Recognition of an ABM domain-containing protein by a nanobody

The target, an ABM domain-containing protein from Myxococcota: MANMVIAVYRPREGHEARLLEVVREHVPALRRLGLATARPPVVLRAKDGSLLEIFEWVSAEAVEKAHHHPEVQKLWARFEEVCEWTPLGALEEAKVPFSHFDLVEF

The starting nanobody: QVQLQESGGGLVQAGGSLRLSCAASGSTKFIHAMTWYRQAPGKQREWVATMRNDGSITYASSVEGRFTLSRDNAKNTVYLQMNSLKPEDTAVYYCNLQGIFLEYWGQGTQVTVSS

The site combines target strands, bearing Val5, Ala7, Tyr9, Glu53, Phe55, Trp57 and Trp85, with helices bearing His26, Val63, Glu64, His67, His68, Gln73, Trp76, Ala77 and Glu80. The binder approaches chiefly through CDR3 (Ile100, Phe101, Leu102, Tyr104) and CDR1 (Lys29, Phe30). Numbering is sequential along each chain rather than by an antibody scheme.

All structures and binding outcomes here are a model's predictions, not measurements. Each step mutates the binder and is compared with the parent, the best design up to that point.

Following p.Ile100Pro/p.Phe101Tyr in CDR3, predicted binding is essentially unaltered. Pro100 keeps the backbone hydrogen bond to target His67 and the contact with Trp76, but packs against His67 instead of Trp85. Tyr101 stays in the target's hydrophobic pocket, trading His26 for Val63 and adding a hydrogen bond to Tyr9. The parent is retained.

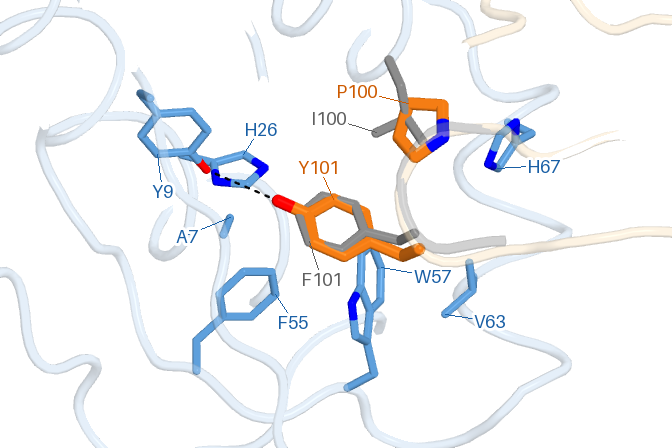
Mutations p.Ile100Pro/p.Phe101Tyr near target Tyr9, Phe55, Trp57 and His67, with old side chains gray, new ones orange and target residues blue. The close-ups each come from a single predicted structure, whose polar contacts are dashed; the discussion ignores those that don't recur across predictions.

The next step is p.Leu102Gly; relative to the parent, predicted binding deteriorates sharply. Leu102 rests on target Val63, Glu64 and His67, whereas the variant cannot be placed reliably. Glycine removes the side chain and loosens the backbone, and either effect could unsettle CDR3.

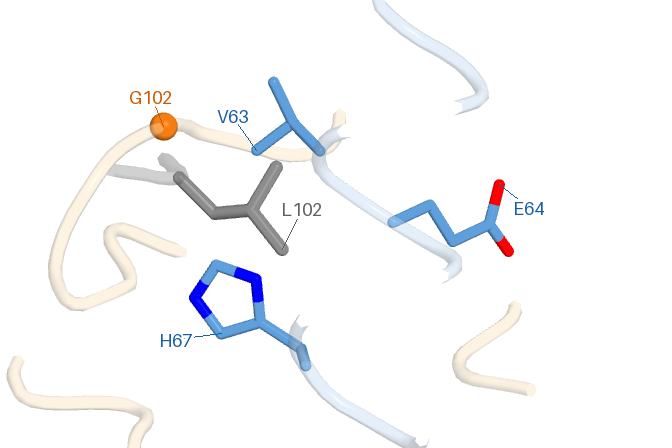
Mutation p.Leu102Gly beside target Val63, Glu64 and His67.

The p.Phe101Tyr variant shows about the same predicted binding as the parent. Like phenylalanine, tyrosine packs against target Val5, Ala7, His26, Phe55, Trp57 and Trp76, and it also hydrogen-bonds to Tyr9. The new bond may only repay the cost of taking a hydroxyl out of water. The mutation is not kept.

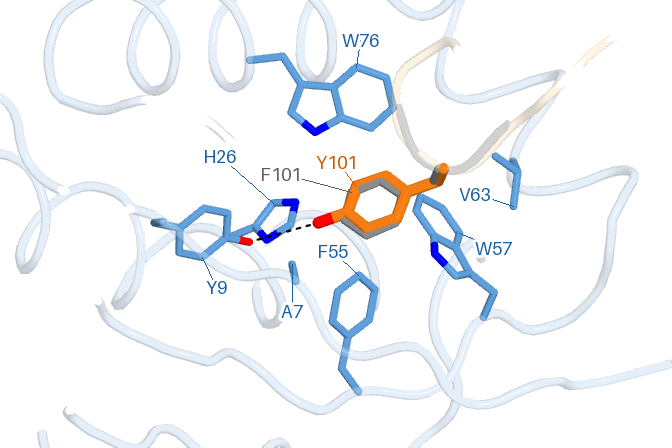
Mutation p.Phe101Tyr among target Ala7, Tyr9, His26, Phe55, Trp57 and Trp76.

The binder bearing p.Gly26Met/p.Phe30Ile/p.Phe101Tyr/p.Leu102Lys is predicted to fall far short of the parent. No dependable pose emerges. Tyr101 is tolerated alone, so suspicion falls on the others. Ile30 removes a ring lying on target Gln73, Trp76, Ala77 and Glu80, Lys102 brings charge to a leucine's place beside Val63, and Met26 replaces a CDR1 glycine with no steady contact.

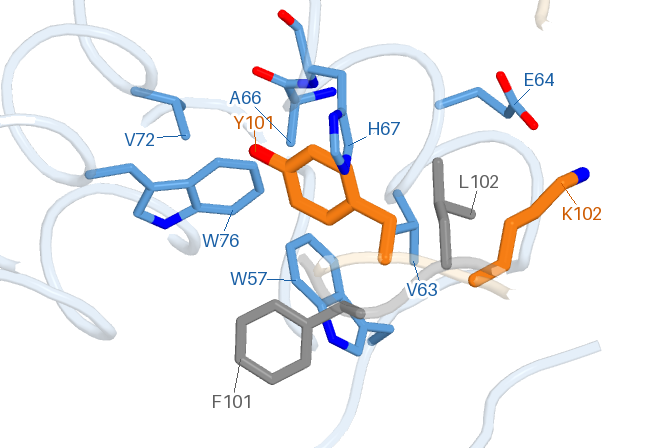
Mutations p.Phe101Tyr/p.Leu102Lys, laid onto the parent's pose, near target Trp57, Val63, Glu64 and His67.

Following p.Phe101Leu, predicted binding is greatly reduced. The model no longer settles on a binding position. Leucine is hydrophobic but lacks a broad, flat face, which suggests that the pocket formed by target Phe55, Trp57 and Trp76 needs an aromatic ring to fill it.

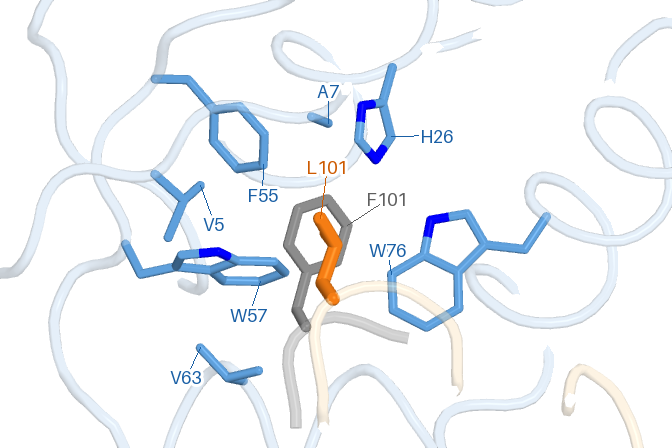
Mutation p.Phe101Leu among target Val5, Ala7, Phe55, Trp57 and Trp76.

With p.Phe101Val, computed binding deteriorates steeply against the parent. The pose is again uncertain. Valine is shorter still and probably cannot reach target Val5 and Ala7 as the ring does. Phe101 stays.

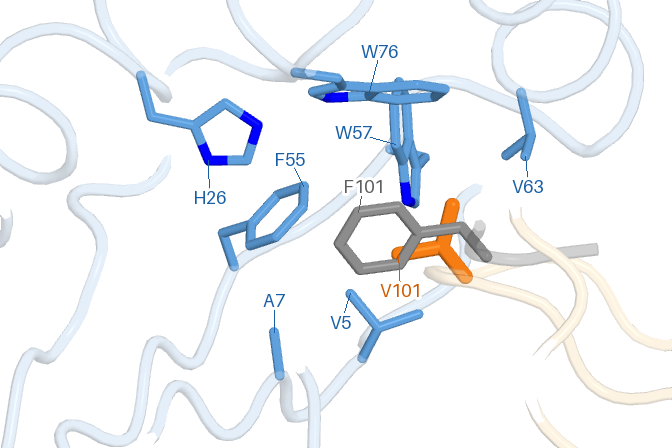
Mutation p.Phe101Val among target Val5, Ala7, His26, Phe55 and Trp57.

The p.Lys29Arg/p.Ile100Leu variant shows improved predicted binding. In CDR1, Lys29 packs against target Gln73, whereas Arg29 forms a salt bridge with Glu80. Leu100 preserves isoleucine's backbone hydrogen bond to His67 and its packing on Trp76 and Trp85. The charge pair is a plausible source of the gain, although neither mutation is tested alone. This variant becomes the parent.

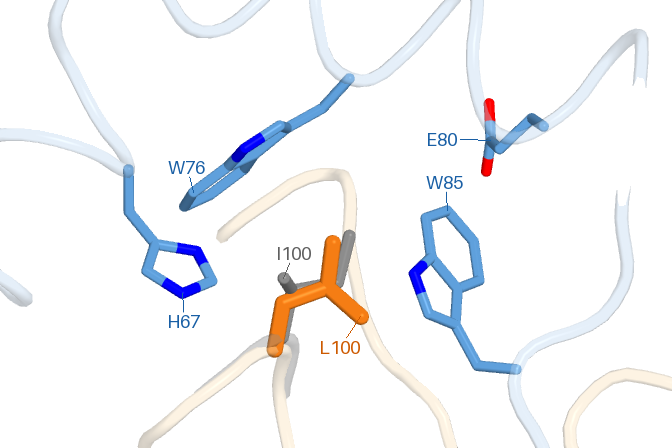
Mutation p.Ile100Leu beside target His67, Trp76, Glu80 and Trp85.

The binder bearing p.Gly99Ser in CDR3 is predicted to underperform the parent. Both residues only graze target His67, but binder Thr28, which in this parent packs against and hydrogen-bonds to that histidine, loses its hold. The loop may prefer a backbone shape open to glycine, though the contacts do not establish this. Gly99 stays.

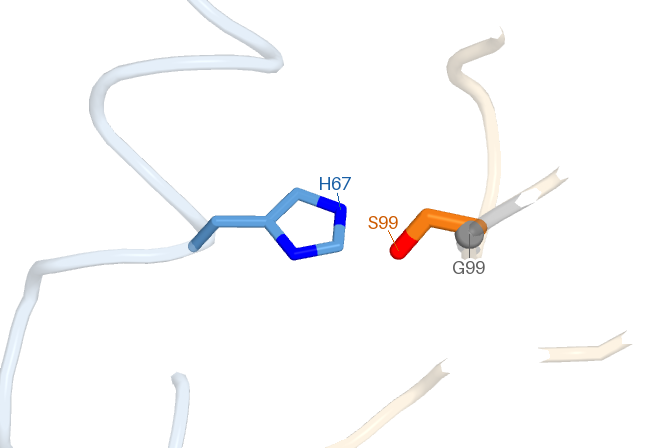
Mutation p.Gly99Ser beside target His67.

Following p.Ser27Asn in CDR1, predicted binding is about the same. The larger Asn27 packs against target His68, which serine only brushes, while binder Thr28 again lets go of His67. The changes may offset each other, or the Thr28 contact may matter little. The parent stands.

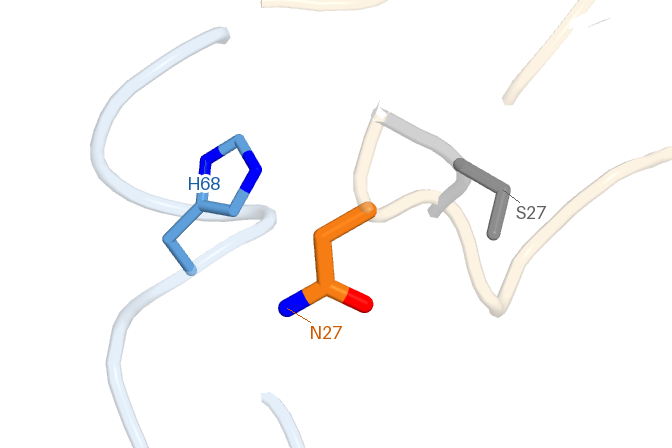
Mutation p.Ser27Asn beside target His68.

For p.Arg29Tyr/p.Phe101Ser, predicted binding deteriorates severely relative to the parent. No credible pose is found. Tyr29 cannot form the salt bridge with target Glu80, and Ser101 offers a small polar group to the hydrophobic pocket. Earlier losses of the ring suggest that the second mutation could suffice to explain the result.

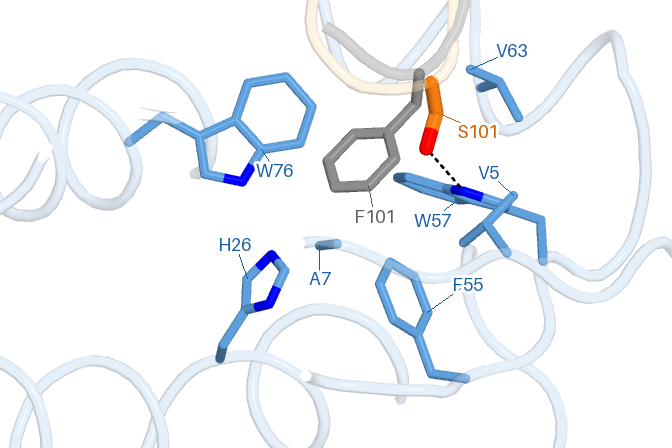
Mutation p.Phe101Ser among target Val5, Ala7, Phe55, Trp57 and Trp76.

The p.Arg29Leu/p.Phe30Tyr/p.Leu100Thr/p.Tyr104Arg variant shows much weaker predicted binding. Leu29 rests on target His67, giving up the Glu80 salt bridge. Tyr30 touches Glu80 and Trp85 but leaves Gln73, Trp76 and Ala77. Thr100 keeps the backbone hydrogen bond and Trp76 but loses Trp85, and binder Thr28 releases His67. Arg104 replaces tyrosine's hydrogen bond and packing at target Glu64 with a salt bridge, which apparently cannot offset the combined losses.

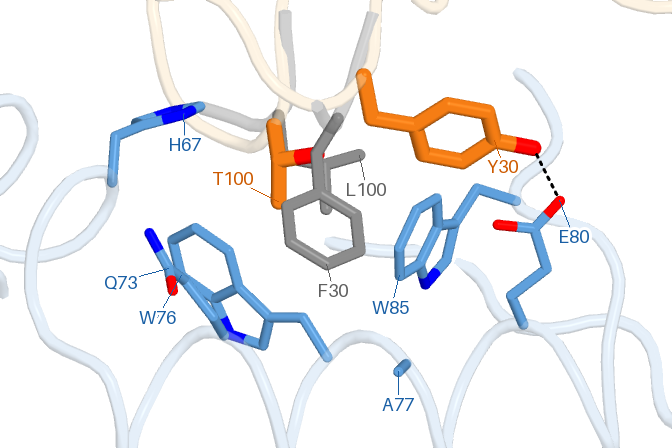
Mutations p.Phe30Tyr/p.Leu100Thr near target His67, Gln73, Trp76, Glu80 and Trp85.

The binder bearing p.Ser27Gly/p.Phe30Gly/p.Gly99Ser/p.Phe101Val is predicted to perform far below the parent. Its placement is unresolved. Ser99 and Val101 are each unfavorable alone, and the new glycines strip CDR1 of the ring against target Trp76 and the serine near His68, probably making the loop more flexible as well.

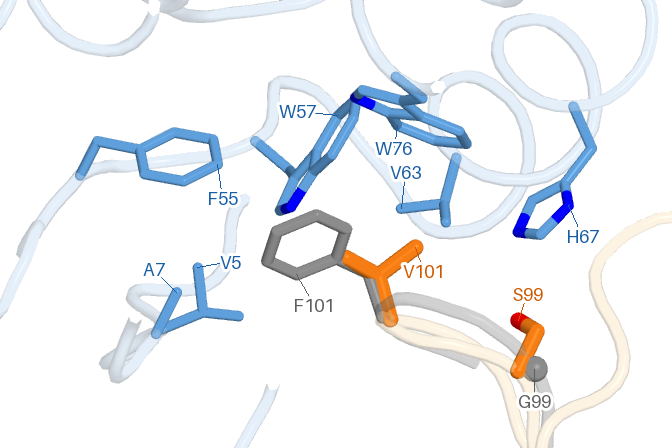
Mutations p.Gly99Ser/p.Phe101Val, laid onto the parent's pose, near target Phe55, Trp57, His67 and Trp76.

Following p.His32Leu in CDR1, predicted binding is enhanced. Both side chains pack against target Trp85, and binder Phe30 loses its contact with Glu80, so the gain does not reflect a new partner. Nonpolar leucine probably suits the indole surface better than histidine, whose nitrogens favor water or hydrogen-bond partners. This variant becomes the parent.

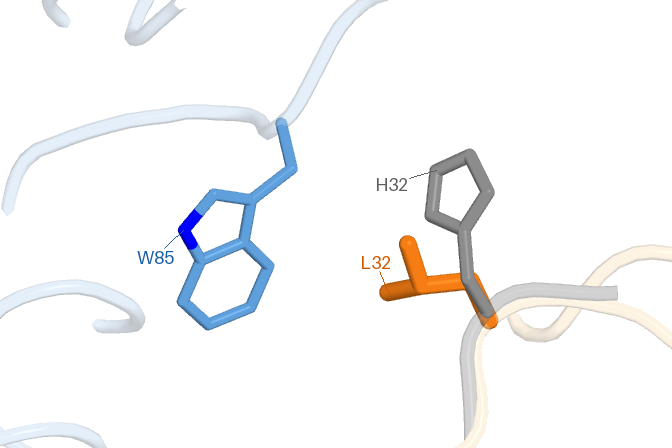
Mutation p.His32Leu beside target Trp85.

The next step is p.Gly26Pro/p.Gly99Ala/p.Phe101Trp/p.Leu102Pro; against the parent, predicted binding deteriorates markedly. The model finds no reliable arrangement. Tryptophan may overfill the pocket, but both prolines and Ala99 also restrict the loop backbones, and the leucine against target Val63 and His67 is gone. No single cause can be assigned.

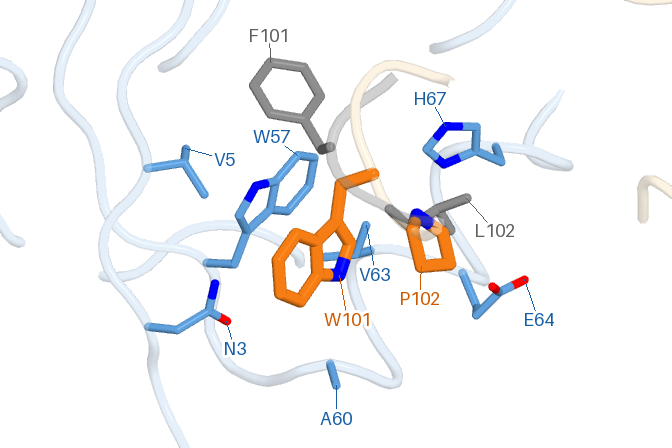
Mutations p.Phe101Trp/p.Leu102Pro near target Val5, Trp57, Val63, Glu64 and His67.

The p.Gly26Tyr/p.Phe101Ile/p.Leu102Glu/p.Tyr104Asp variant shows greatly reduced predicted binding. The binder shifts. Ile101 retains target Trp57 and Trp76 but leaves Val5, Ala7, His26 and Phe55 for Val63, Ala66 and His67. Glu102 keeps His67 but loses Val63, and Asp104, though hydrogen-bonded to His67 and His68, sits near the like-charged Glu64. Binder Leu32 leaves target Trp85, and Leu100 loses its backbone hydrogen bond. New peripheral contacts, including Tyr26 on target His68, seem a poor exchange for a filled pocket.

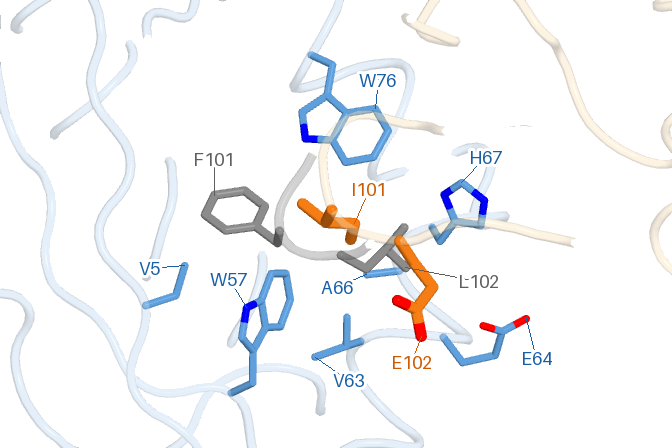
Mutations p.Phe101Ile/p.Leu102Glu near target Val5, Trp57, Val63, Glu64 and His67.

The binder bearing p.Phe30Trp/p.Ile31Ala/p.Phe101Tyr/p.Leu102Thr is predicted to outperform the parent. Trp30 keeps target Gln73, Trp76 and Ala77 and extends to His67. Position 31 makes no steady contact before or after. Tyr101 hydrogen-bonds to target Tyr9 and trades His26 for Val63, while the smaller Thr102 keeps Val63 but releases His67. The broader ring at position 30 may contribute, since Tyr101 alone is neutral in the starting design, but the credit belongs to the set. All four mutations are kept.

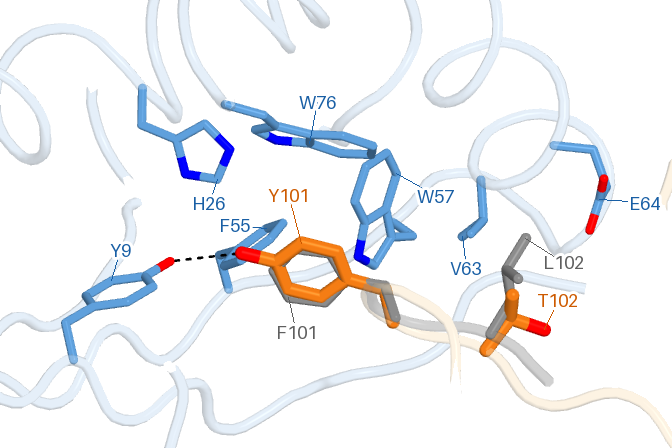
Mutations p.Phe101Tyr/p.Leu102Thr near target Tyr9, Phe55, Trp57, Val63 and Trp76.

This variant is the best overall, with a confidently modelled interface and far better predicted binding than the start. It carries p.Lys29Arg/p.Phe30Trp/p.Ile31Ala/p.His32Leu/p.Ile100Leu/p.Phe101Tyr/p.Leu102Thr.

The final nanobody: QVQLQESGGGLVQAGGSLRLSCAASGSTRWALAMTWYRQAPGKQREWVATMRNDGSITYASSVEGRFTLSRDNAKNTVYLQMNSLKPEDTAVYYCNLQGLYTEYWGQGTQVTVSS

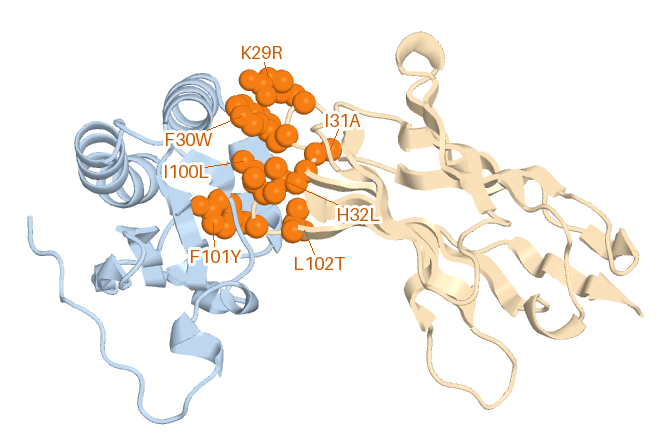
The whole final complex, with the target pale blue, the binder pale orange and side chains that differ from the start as orange spheres.

Above all, the predictions favor phenylalanine or tyrosine at binder position 101, filling the pocket of target Val5, Ala7, Phe55, Trp57 and Trp76. Beside it, they favor leucine or threonine at 102 against target Val63, and a nonpolar residue such as leucine at 100, packed on Trp76 and Trp85 with its backbone bonded to His67. The best design also keeps Tyr104 and framework Gln1 against target Glu64. In CDR1, the predictions favor leucine at 32 on target Trp85 and, on evidence from combined mutations, tryptophan at 30 along the Gln73–Ala77 stretch and arginine at 29 facing Glu80.

They disfavor aliphatic or small side chains at 101, glycine at 102 and serine in place of Gly99. Charge at 102, acid near target Glu64 and loss of the ring at 30 appear only in combinations with poor predicted binding, so they are suspect without being individually shown to do harm.